The starting design was a 65-residue minibinder, with an N-terminal loop and three helices, set against a CHAP domain-containing protein from Gammaproteobacteria. No experimental measurements were used, and all structures and binding effects are computational predictions.

Target sequence: MDVSKFSQLLAKITRTTSTQKCARSIRVALQSSGAKIQQHPVAASDWGNTLQKLGFTKIMPQFDRPQKGDIYIIKATSKHSYGHIAGYSGSDWVSDFKQRTYDVYKDKKVTYEYYRLPN

Starting binder: DPPPGDDPAASFAQASREGMTAREWLRETPDDYRAARTGVGTSPERRRRDLATFRRVRRLARREQ

The two are predicted to dock like this:
């Protein structure tokens, strides 16, 4: 898949409020940039294996120095049972909306998974 | 602000309040029902919940015709 195209597609999302479709939005952007996704889960929380099958590597979170095409997941909790997923456009974290920051739940106890496509 | 997520029931409830029909909501990504059926990487409980939601919305969409 083309990381530059993925990031450009994310940059086109300008809405500022969620539509409860974060994994759907990331999937569509991935597929439009050349990703071949045979099967995927509904919930963002469950997307880690799907990203790894696409060639992403799970790394320690790099929120201080994100790169275009980085993807992170917030794992499900009892309060947020489906979790969250977003990709980095080069300037903003973007899901089904353009986020102000990565910590959309404002909860220090959630688990983040962070993914980067090598090279 | 509602918390972001991928809960299909919450998504449909929000879309309905905004005037979207069940048929329109289902057309936004045609893969989502298939994803719920396969349940790749998801718990049996979440799979059952997602399937129940999509089946309910599909019944509503048929009644809209």
């Amino acid at each position: 898949m083309d990381v530059s195209k993925f990031s450009q597609l994310l940059a086109k999302i300008t809405r500022t409020t969620s539509t409860q479709k974060c994994a759907r939005s990331i999937r569509v952007a991935l597929q439009s940039s050349g990703a071949k996704i045979q099967q995927h889960p509904v919930a963002a929380s469950d997307w880690g294996n799907t990203l790894q099958k696409l060639g992403f590597t799970k790394i320690m979170p790099q929120f201080d120095r994100p790169q275009k095409g980085d993807i992170y997941i917030i794992k499900a909790t009892s309060k947020h049972s489906y979790g969250h997923i977003a990709g980095y456009s080069g300037s903003d974290w973007v899901s089904d909306f353009k986020q102000r920051t990565y910590d959309v739940y404002k909860d220090k106890k959630v688990t983040y998974e962070y993914y980067r496509l090598p090279n | 602000d509602p918390p972001p997520g991928d809960d299909p029931a919450a998504s449909f409830a929000q879309a309905s309040r905004e005037g979207m029909t069940a048929r329109e909501w289902l057309r936004e990504t045609p893969d989502d029902y298939r994803a719920a059926r396969t349940g790749v990487g998801t718990s049996p409980e979440r799979r059952r919940r997602d399937l129940a939601t999509f089946r309910r919305v599909r019944r509503l969409a048929r009644r809209e015709q």

The binder's proline-rich opening loop lay along the target from Ser18 to Ala23 and reached its Phe97, Val104 and Tyr105. The first helix rested on target Gln20, Val42 and Tyr82. Acidic side chains on the second helix paired with target Lys21, Arg24 and Arg27, while the third helix met target Tyr82 and Asp46.

## Mutant 1: positions 6 and 10

Changing aspartate 6 to glycine and alanine 10 to leucine was predicted to enhance the binder's affinity for the target. In the opening loop, Asp6 had hydrogen bonded to the backbone of target Cys22, Ala23 and Ala44, whereas glycine only grazed that region. On the first helix, Leu10 lay against target Gln20 as alanine had, and its larger side chain may have covered that residue better. Binder Arg49 lost its hydrogen bond to target Tyr82. This mutant could not separate the two substitutions, and both passed into the running best.

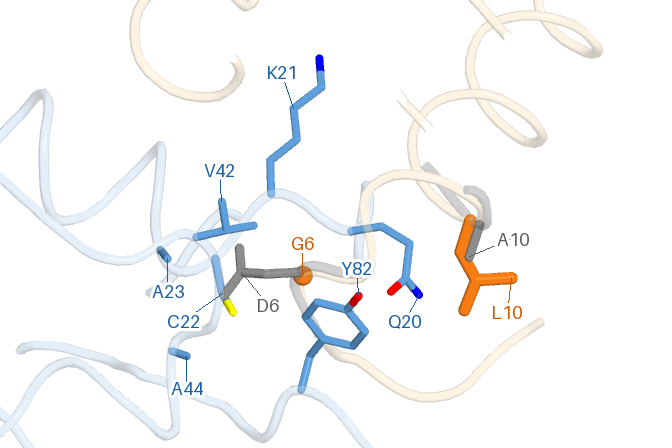
Aspartate 6 to glycine and alanine 10 to leucine near target Gln20, Cys22, Ala23 and Ala44, with old side chains gray, new ones orange and target residues blue. Throughout, dashed lines are the polar contacts of just the one model drawn; the description keeps to bonds found in a majority of the models.

## Mutant 2: position 32

Judged against the running best, aspartate 32 to phenylalanine greatly diminished predicted binding. From the second helix, Asp32 had formed salt bridges with target Arg24 and Arg27. The mutant could not be placed reliably on the target, so its contacts were unknown. A bulky, uncharged ring was probably a poor substitute for a carboxylate beside these arginines, and it was dropped.

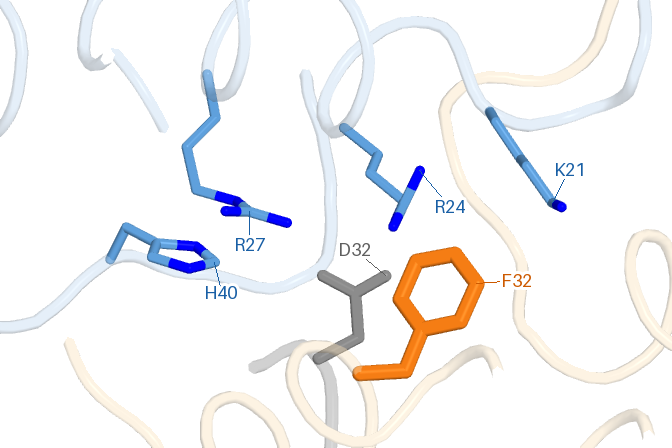
Aspartate 32 to phenylalanine, with target Lys21, Arg24, Arg27 and His40.

## Mutant 3: positions 14 and 29

Next came glutamine 14 to leucine with threonine 29 to asparagine, which left predicted affinity about level with the running best. On the first helix, Leu14 gave up glutamine's hydrogen bond to the target Ser18 backbone and lay against target Thr19 and Gln20. Asn29, on the second helix, only brushed target Lys21 and Arg24. The backbones of binder Gly6 and Asp7 gained hydrogen bonds to target Gln20, perhaps offsetting the loss. Neither substitution was kept.

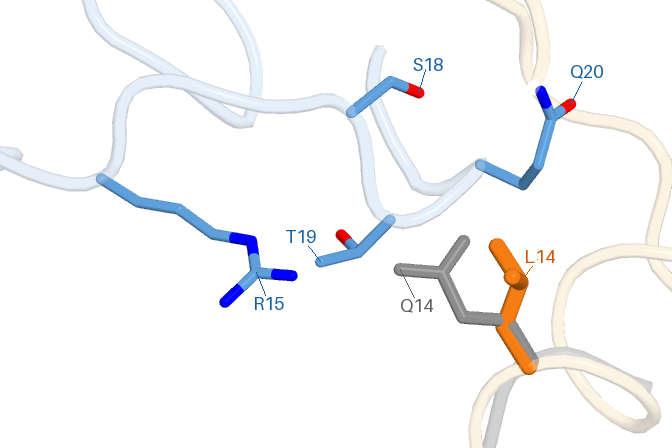
Glutamine 14 to leucine, with target Arg15, Ser18, Thr19 and Gln20.

## Mutant 4: positions 7 and 49

With aspartate 7 to lysine and arginine 49 to asparagine, modelled affinity fell sharply. Asp7 in the opening loop and Arg49 on the third helix had both leaned on target Tyr82, and Arg49 had also hydrogen bonded to target Ser81. No dependable complex emerged. Reversing one charge and shortening the other side chain may have disturbed the grip around the tyrosine, but neither could be blamed alone. Both were discarded.

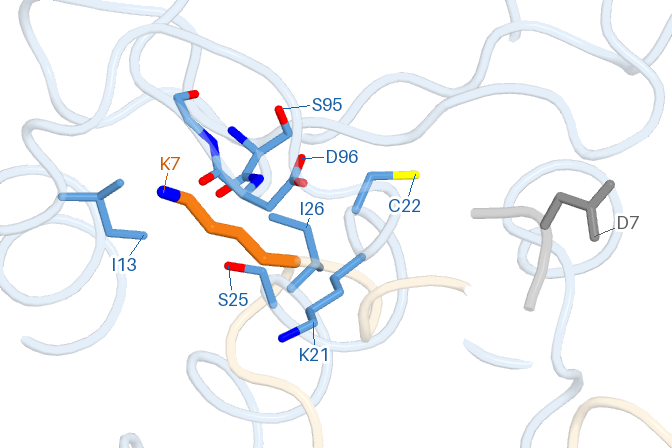
Aspartate 7 to lysine, overlaid on the earlier design's pose, with target residues including Lys21, Cys22, Asp96 and Phe97.

## Mutant 5: positions 8 and 28

For proline 8 to leucine with glutamate 28 to arginine, the predicted outcome was a large loss of affinity. Pro8, at the start of the first helix, had nestled against target Val42 and Tyr82, and Glu28 on the second helix had formed a salt bridge with target Lys21. The mutant's position on the target was uncertain. Losing the compact proline ring, bringing a positive charge to a basic patch, or both could have been responsible. The running best stood.

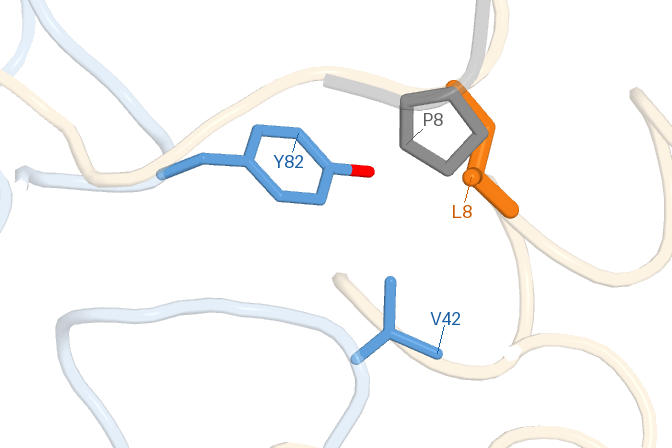
Proline 8 to leucine, overlaid on the earlier design's pose, with target Val42 and Tyr82.

## Mutant 6: position 29

In the modelled complex, threonine 29 to asparagine on its own was roughly affinity-neutral. Both side chains made only glancing contact with target Arg24, so exchanging one small polar residue for another apparently altered little. The running best retained threonine.

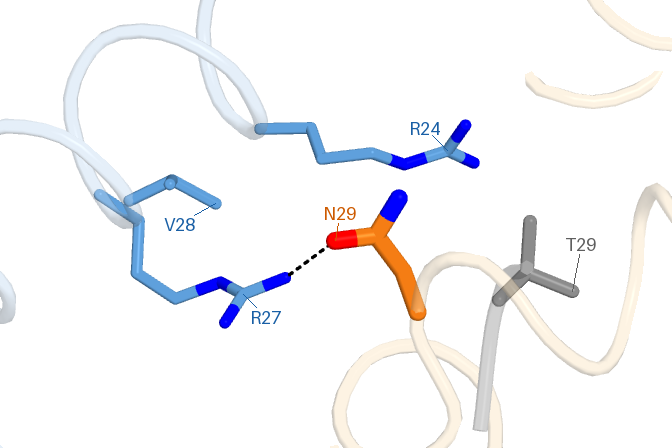
Threonine 29 to asparagine, with target Arg24, Arg27 and Val28.

## Mutant 7: positions 29 and 30

Against the running best, threonine 29 to asparagine with proline 30 to glutamate conferred improved predicted binding. Asn29 now hydrogen bonded to target Arg24. Binder Asp31 gained a salt bridge to that arginine, while binder Asp32 lost its bridge to target Arg27. Neither proline nor glutamate at position 30 held a steady target contact.

Because Asn29 alone had been neutral, the gain appeared to need Glu30, by itself or in partnership. Removing a proline may have let the second helix settle differently, and the added negative charge may have suited the basic surface nearby. Both substitutions were carried forward.

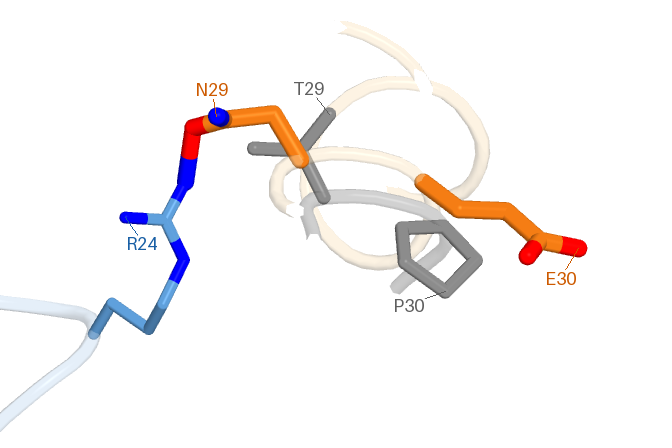
Threonine 29 to asparagine and proline 30 to glutamate, with target Arg24.

## Mutant 8: position 50

Changing aspartate 50 to asparagine raised predicted affinity relative to the running best. Like aspartate, this third-helix asparagine sat against target Val42 and Tyr82 and hydrogen bonded to the tyrosine. Elsewhere, binder Val40 gained contact with target His40 and Pro41, and binder Thr42 lost its hydrogen bond to target Asp46. A neutral amide of the same size plausibly kept the geometry while costing less to bury beside a valine and an aromatic ring. Asn50 joined the running best.

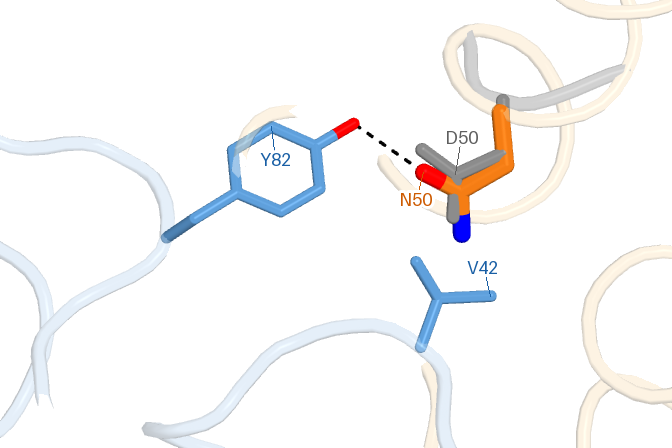
Aspartate 50 to asparagine, with target Val42 and Tyr82.

## Mutant 9: positions 28 and 42

With glutamate 28 to proline and threonine 42 to serine, computed affinity fell. Pro28 preserved the backbone hydrogen bond that Glu28 made to target Arg24. In the loop before the third helix, Thr42 had skimmed target Pro41 and Asp46, and serine skimmed only Asp46. Binder Val40 lost contact with target Pro41, though binder Asp32 regained its salt bridge to target Arg27. These small shifts did not clearly explain the result, and neither substitution was retained.

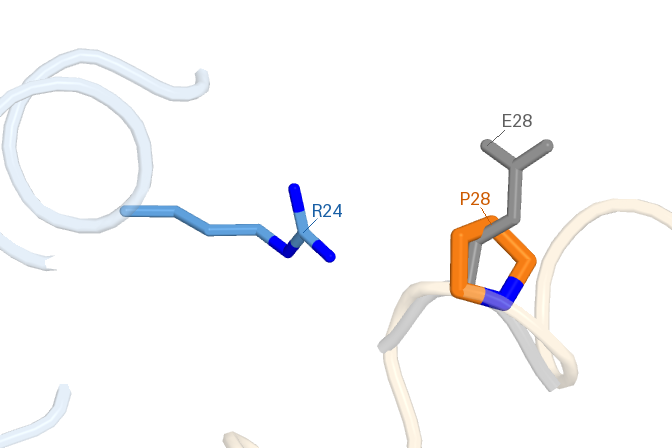
Glutamate 28 to proline, with target Arg24.

## Mutant 10: position 7

For aspartate 7 to tyrosine, the prediction was a steep loss of affinity. The new ring still lay against target Tyr82, but other contacts disappeared: binder Pro4 with target Ser18, binder Val40 with target Pro41, and the hydrogen bond from binder Asp32 to target His40. The larger side chain may have nudged the whole binder out of position, or the negative charge may have mattered. Either reading also fitted the earlier mutant containing Lys7. Asp7 stayed.

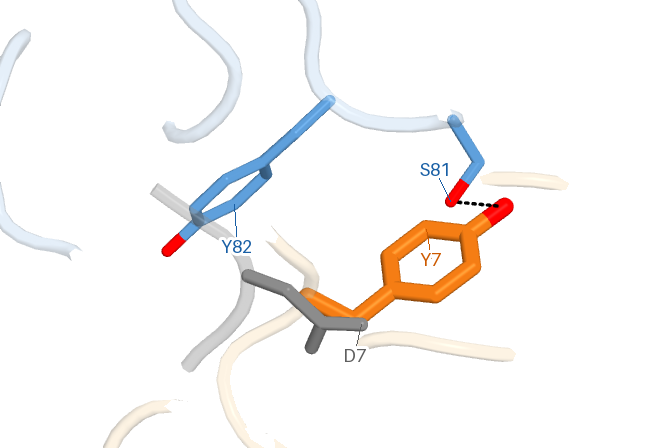
Aspartate 7 to tyrosine, with target Ser81 and Tyr82.

## Mutant 11: position 35

The alanine 35 to valine mutant was predicted to be strongly affinity-reducing. Ala35 on the second helix had sat against target His40, and valine reached target Pro41 as well. However, binder Asp32 lost its hydrogen bond to target His40, and binder Val40 lost touch with target Pro41. The branched side chain seemed to crowd its neighbours out of a space that suited a methyl group. Alanine was kept.

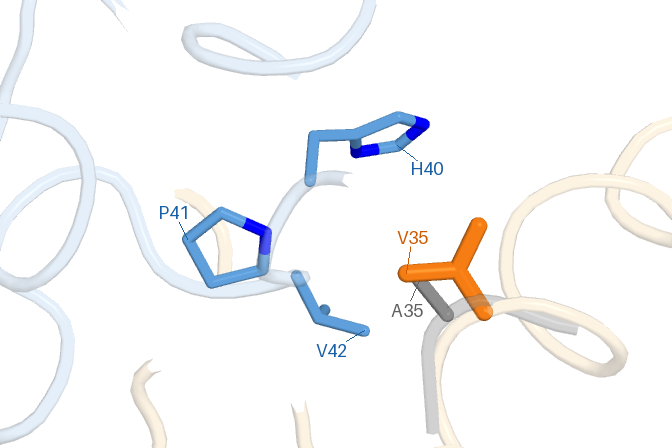
Alanine 35 to valine, with target His40, Pro41 and Val42.

## Mutant 12: position 50

Compared with the running best, asparagine 50 to glutamine gave much weaker predicted binding. Glutamine still touched target Val42 and Tyr82 but lacked the hydrogen bond to the tyrosine. Binder Asp32 picked up contact with target Val42, while the opening loop loosened: Pro3 left target Tyr105, Pro4 left target Ser18, and Gly5 lost its backbone bond to target Lys21. As aspartate and asparagine had both bonded to the tyrosine, the extra methylene probably made the side chain too long. Asn50 remained.

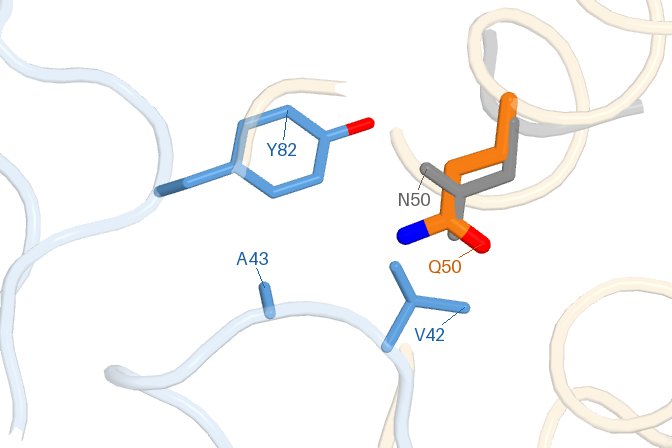
Asparagine 50 to glutamine, with target Val42, Ala43 and Tyr82.

## Mutant 13: position 6

Reverting glycine 6 to aspartate neither raised nor lowered predicted affinity appreciably. Aspartate replaced glycine's faint contacts with hydrogen bonds to the backbone of target Ala23 and Ala44, while binder Asp32 lost its bond to target His40. The new bonds may only have repaid the cost of burying a charge. This suggested that Leu10 had supplied the first mutant's gain, although the background had since changed. Gly6 stayed in the running best.

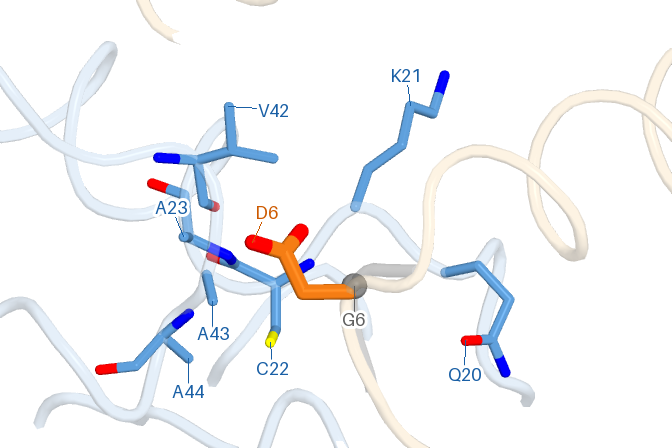
Glycine 6 to aspartate, with target residues including Cys22, Ala23 and Ala44.

## Mutant 14: positions 5 and 32

With glycine 5 to glutamate and aspartate 32 to tryptophan, expected affinity dropped steeply. Gly5 had made backbone-to-backbone hydrogen bonds with target Lys21 and Cys22, and Asp32 had bonded to target His40. The prediction yielded no trustworthy arrangement of the two proteins. A side chain at position 5 may have obstructed that close approach, but an aromatic at position 32 had already fared badly alone, so the glutamate's share was unknown. Both were set aside.

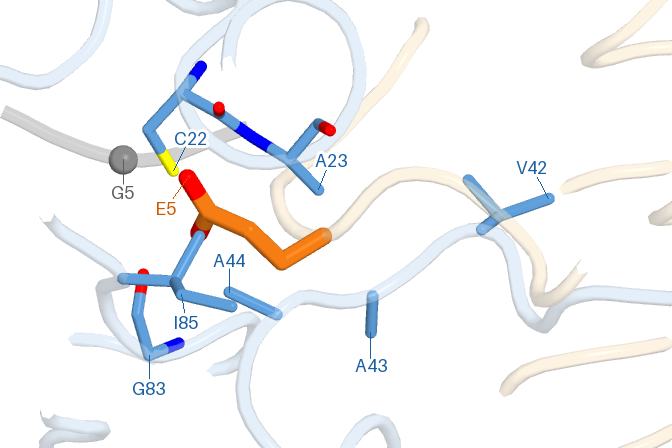
Glycine 5 to glutamate, overlaid on the earlier design's pose, with target residues including Cys22, Ala23, Val42 and Gly83.

## Mutant 15: position 46

For arginine 46 to tyrosine, the computed outcome was a large loss of affinity. From the third helix, the arginine had lain along target Ala43 and Tyr82, formed a salt bridge with target Asp46 and hydrogen bonded to the target Ser81 backbone. The mutant could not be docked with confidence. Tyrosine lacks both the positive charge and the flexible reach that probably let arginine do all this at once. Binder Arg46 was retained.

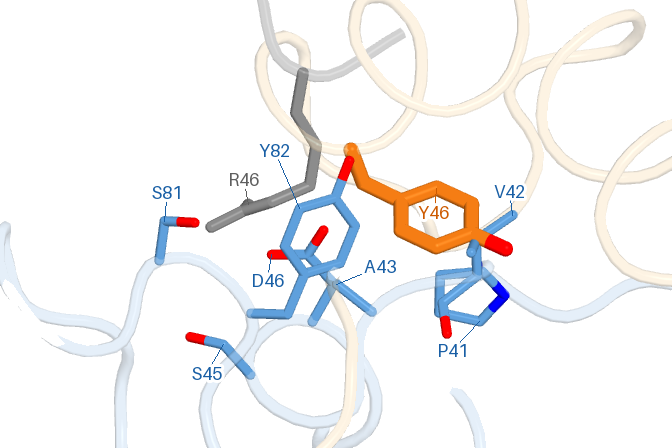
Arginine 46 to tyrosine, overlaid on the earlier design's pose, with target residues including Ala43, Asp46, Ser81 and Tyr82.

## Mutant 16: position 28

In the modelled complex, glutamate 28 to aspartate was about affinity-neutral. The hydrogen bond to target Arg24 came from the binder's backbone and survived the shortening, although binder Pro4 lost contact with target Ser18. Side-chain length seemed to matter little while the charge was preserved. Glu28 was left in place.

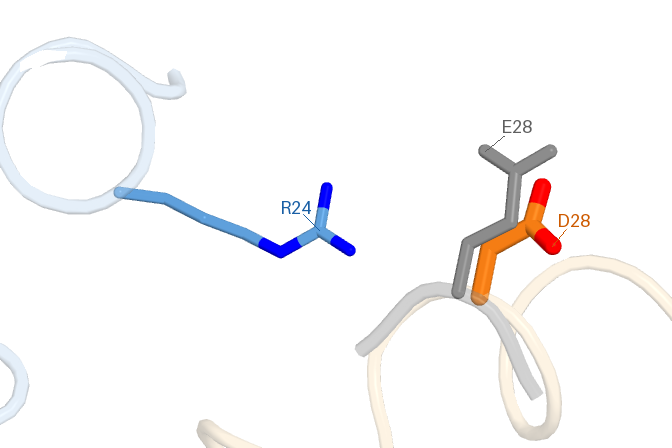
Glutamate 28 to aspartate, with target Arg24.

## The resulting design

The best design overall was mutant 8, which carried Gly6, Leu10, Asn29, Glu30 and Asn50. Its predicted binding was far better than that of the starting design, and its interface was modelled with confidence.

Final binder: DPPPGGDPALSFAQASREGMTAREWLRENEDDYRAARTGVGTSPERRRRNLATFRRVRRLARREQ

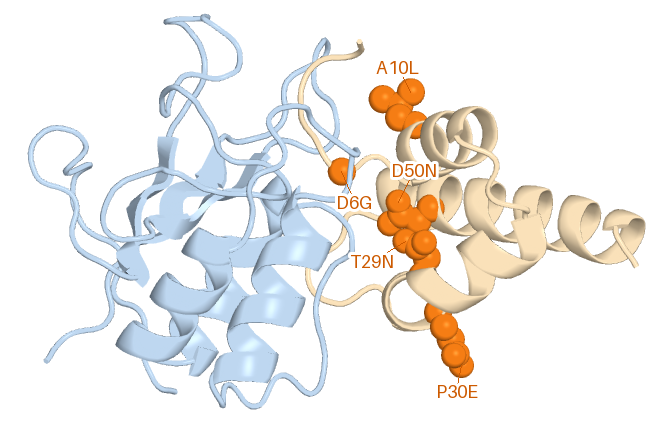
The whole final complex, with the target pale blue, the binder pale orange and side chains that differ from the start as orange spheres.

## What the predictions favored

The predictions favored a binder that closely surrounded target Tyr82, using Asp7, Pro8, Arg46, Arg49 and Asn50. Position 46 called for a long, positive side chain that also reached target Asp46. Position 50 did best with a short, neutral amide able to hydrogen bond to the tyrosine.

In the opening loop, Pro3 and Pro4 covered the patch around target Tyr105, and Gly5 paired with the target backbone, though none was tested alone. Position 6 accepted glycine or aspartate, and leucine appeared useful at position 10, against target Gln20. Facing target Arg24 and Arg27, the favored second helix was acidic and polar, with glutamate or aspartate at 28, Asn29 together with Glu30, and aspartates at 31 and 32. Beside target His40, position 35 did better as a small alanine.

The main thing to avoid was extra bulk at close contacts: aromatics at 7, 32 or 46, valine at 35 and glutamine at 50. Switching acidic residues to basic ones at 7 or 28 also looked unfavorable in the predictions, although each was tried only alongside another substitution.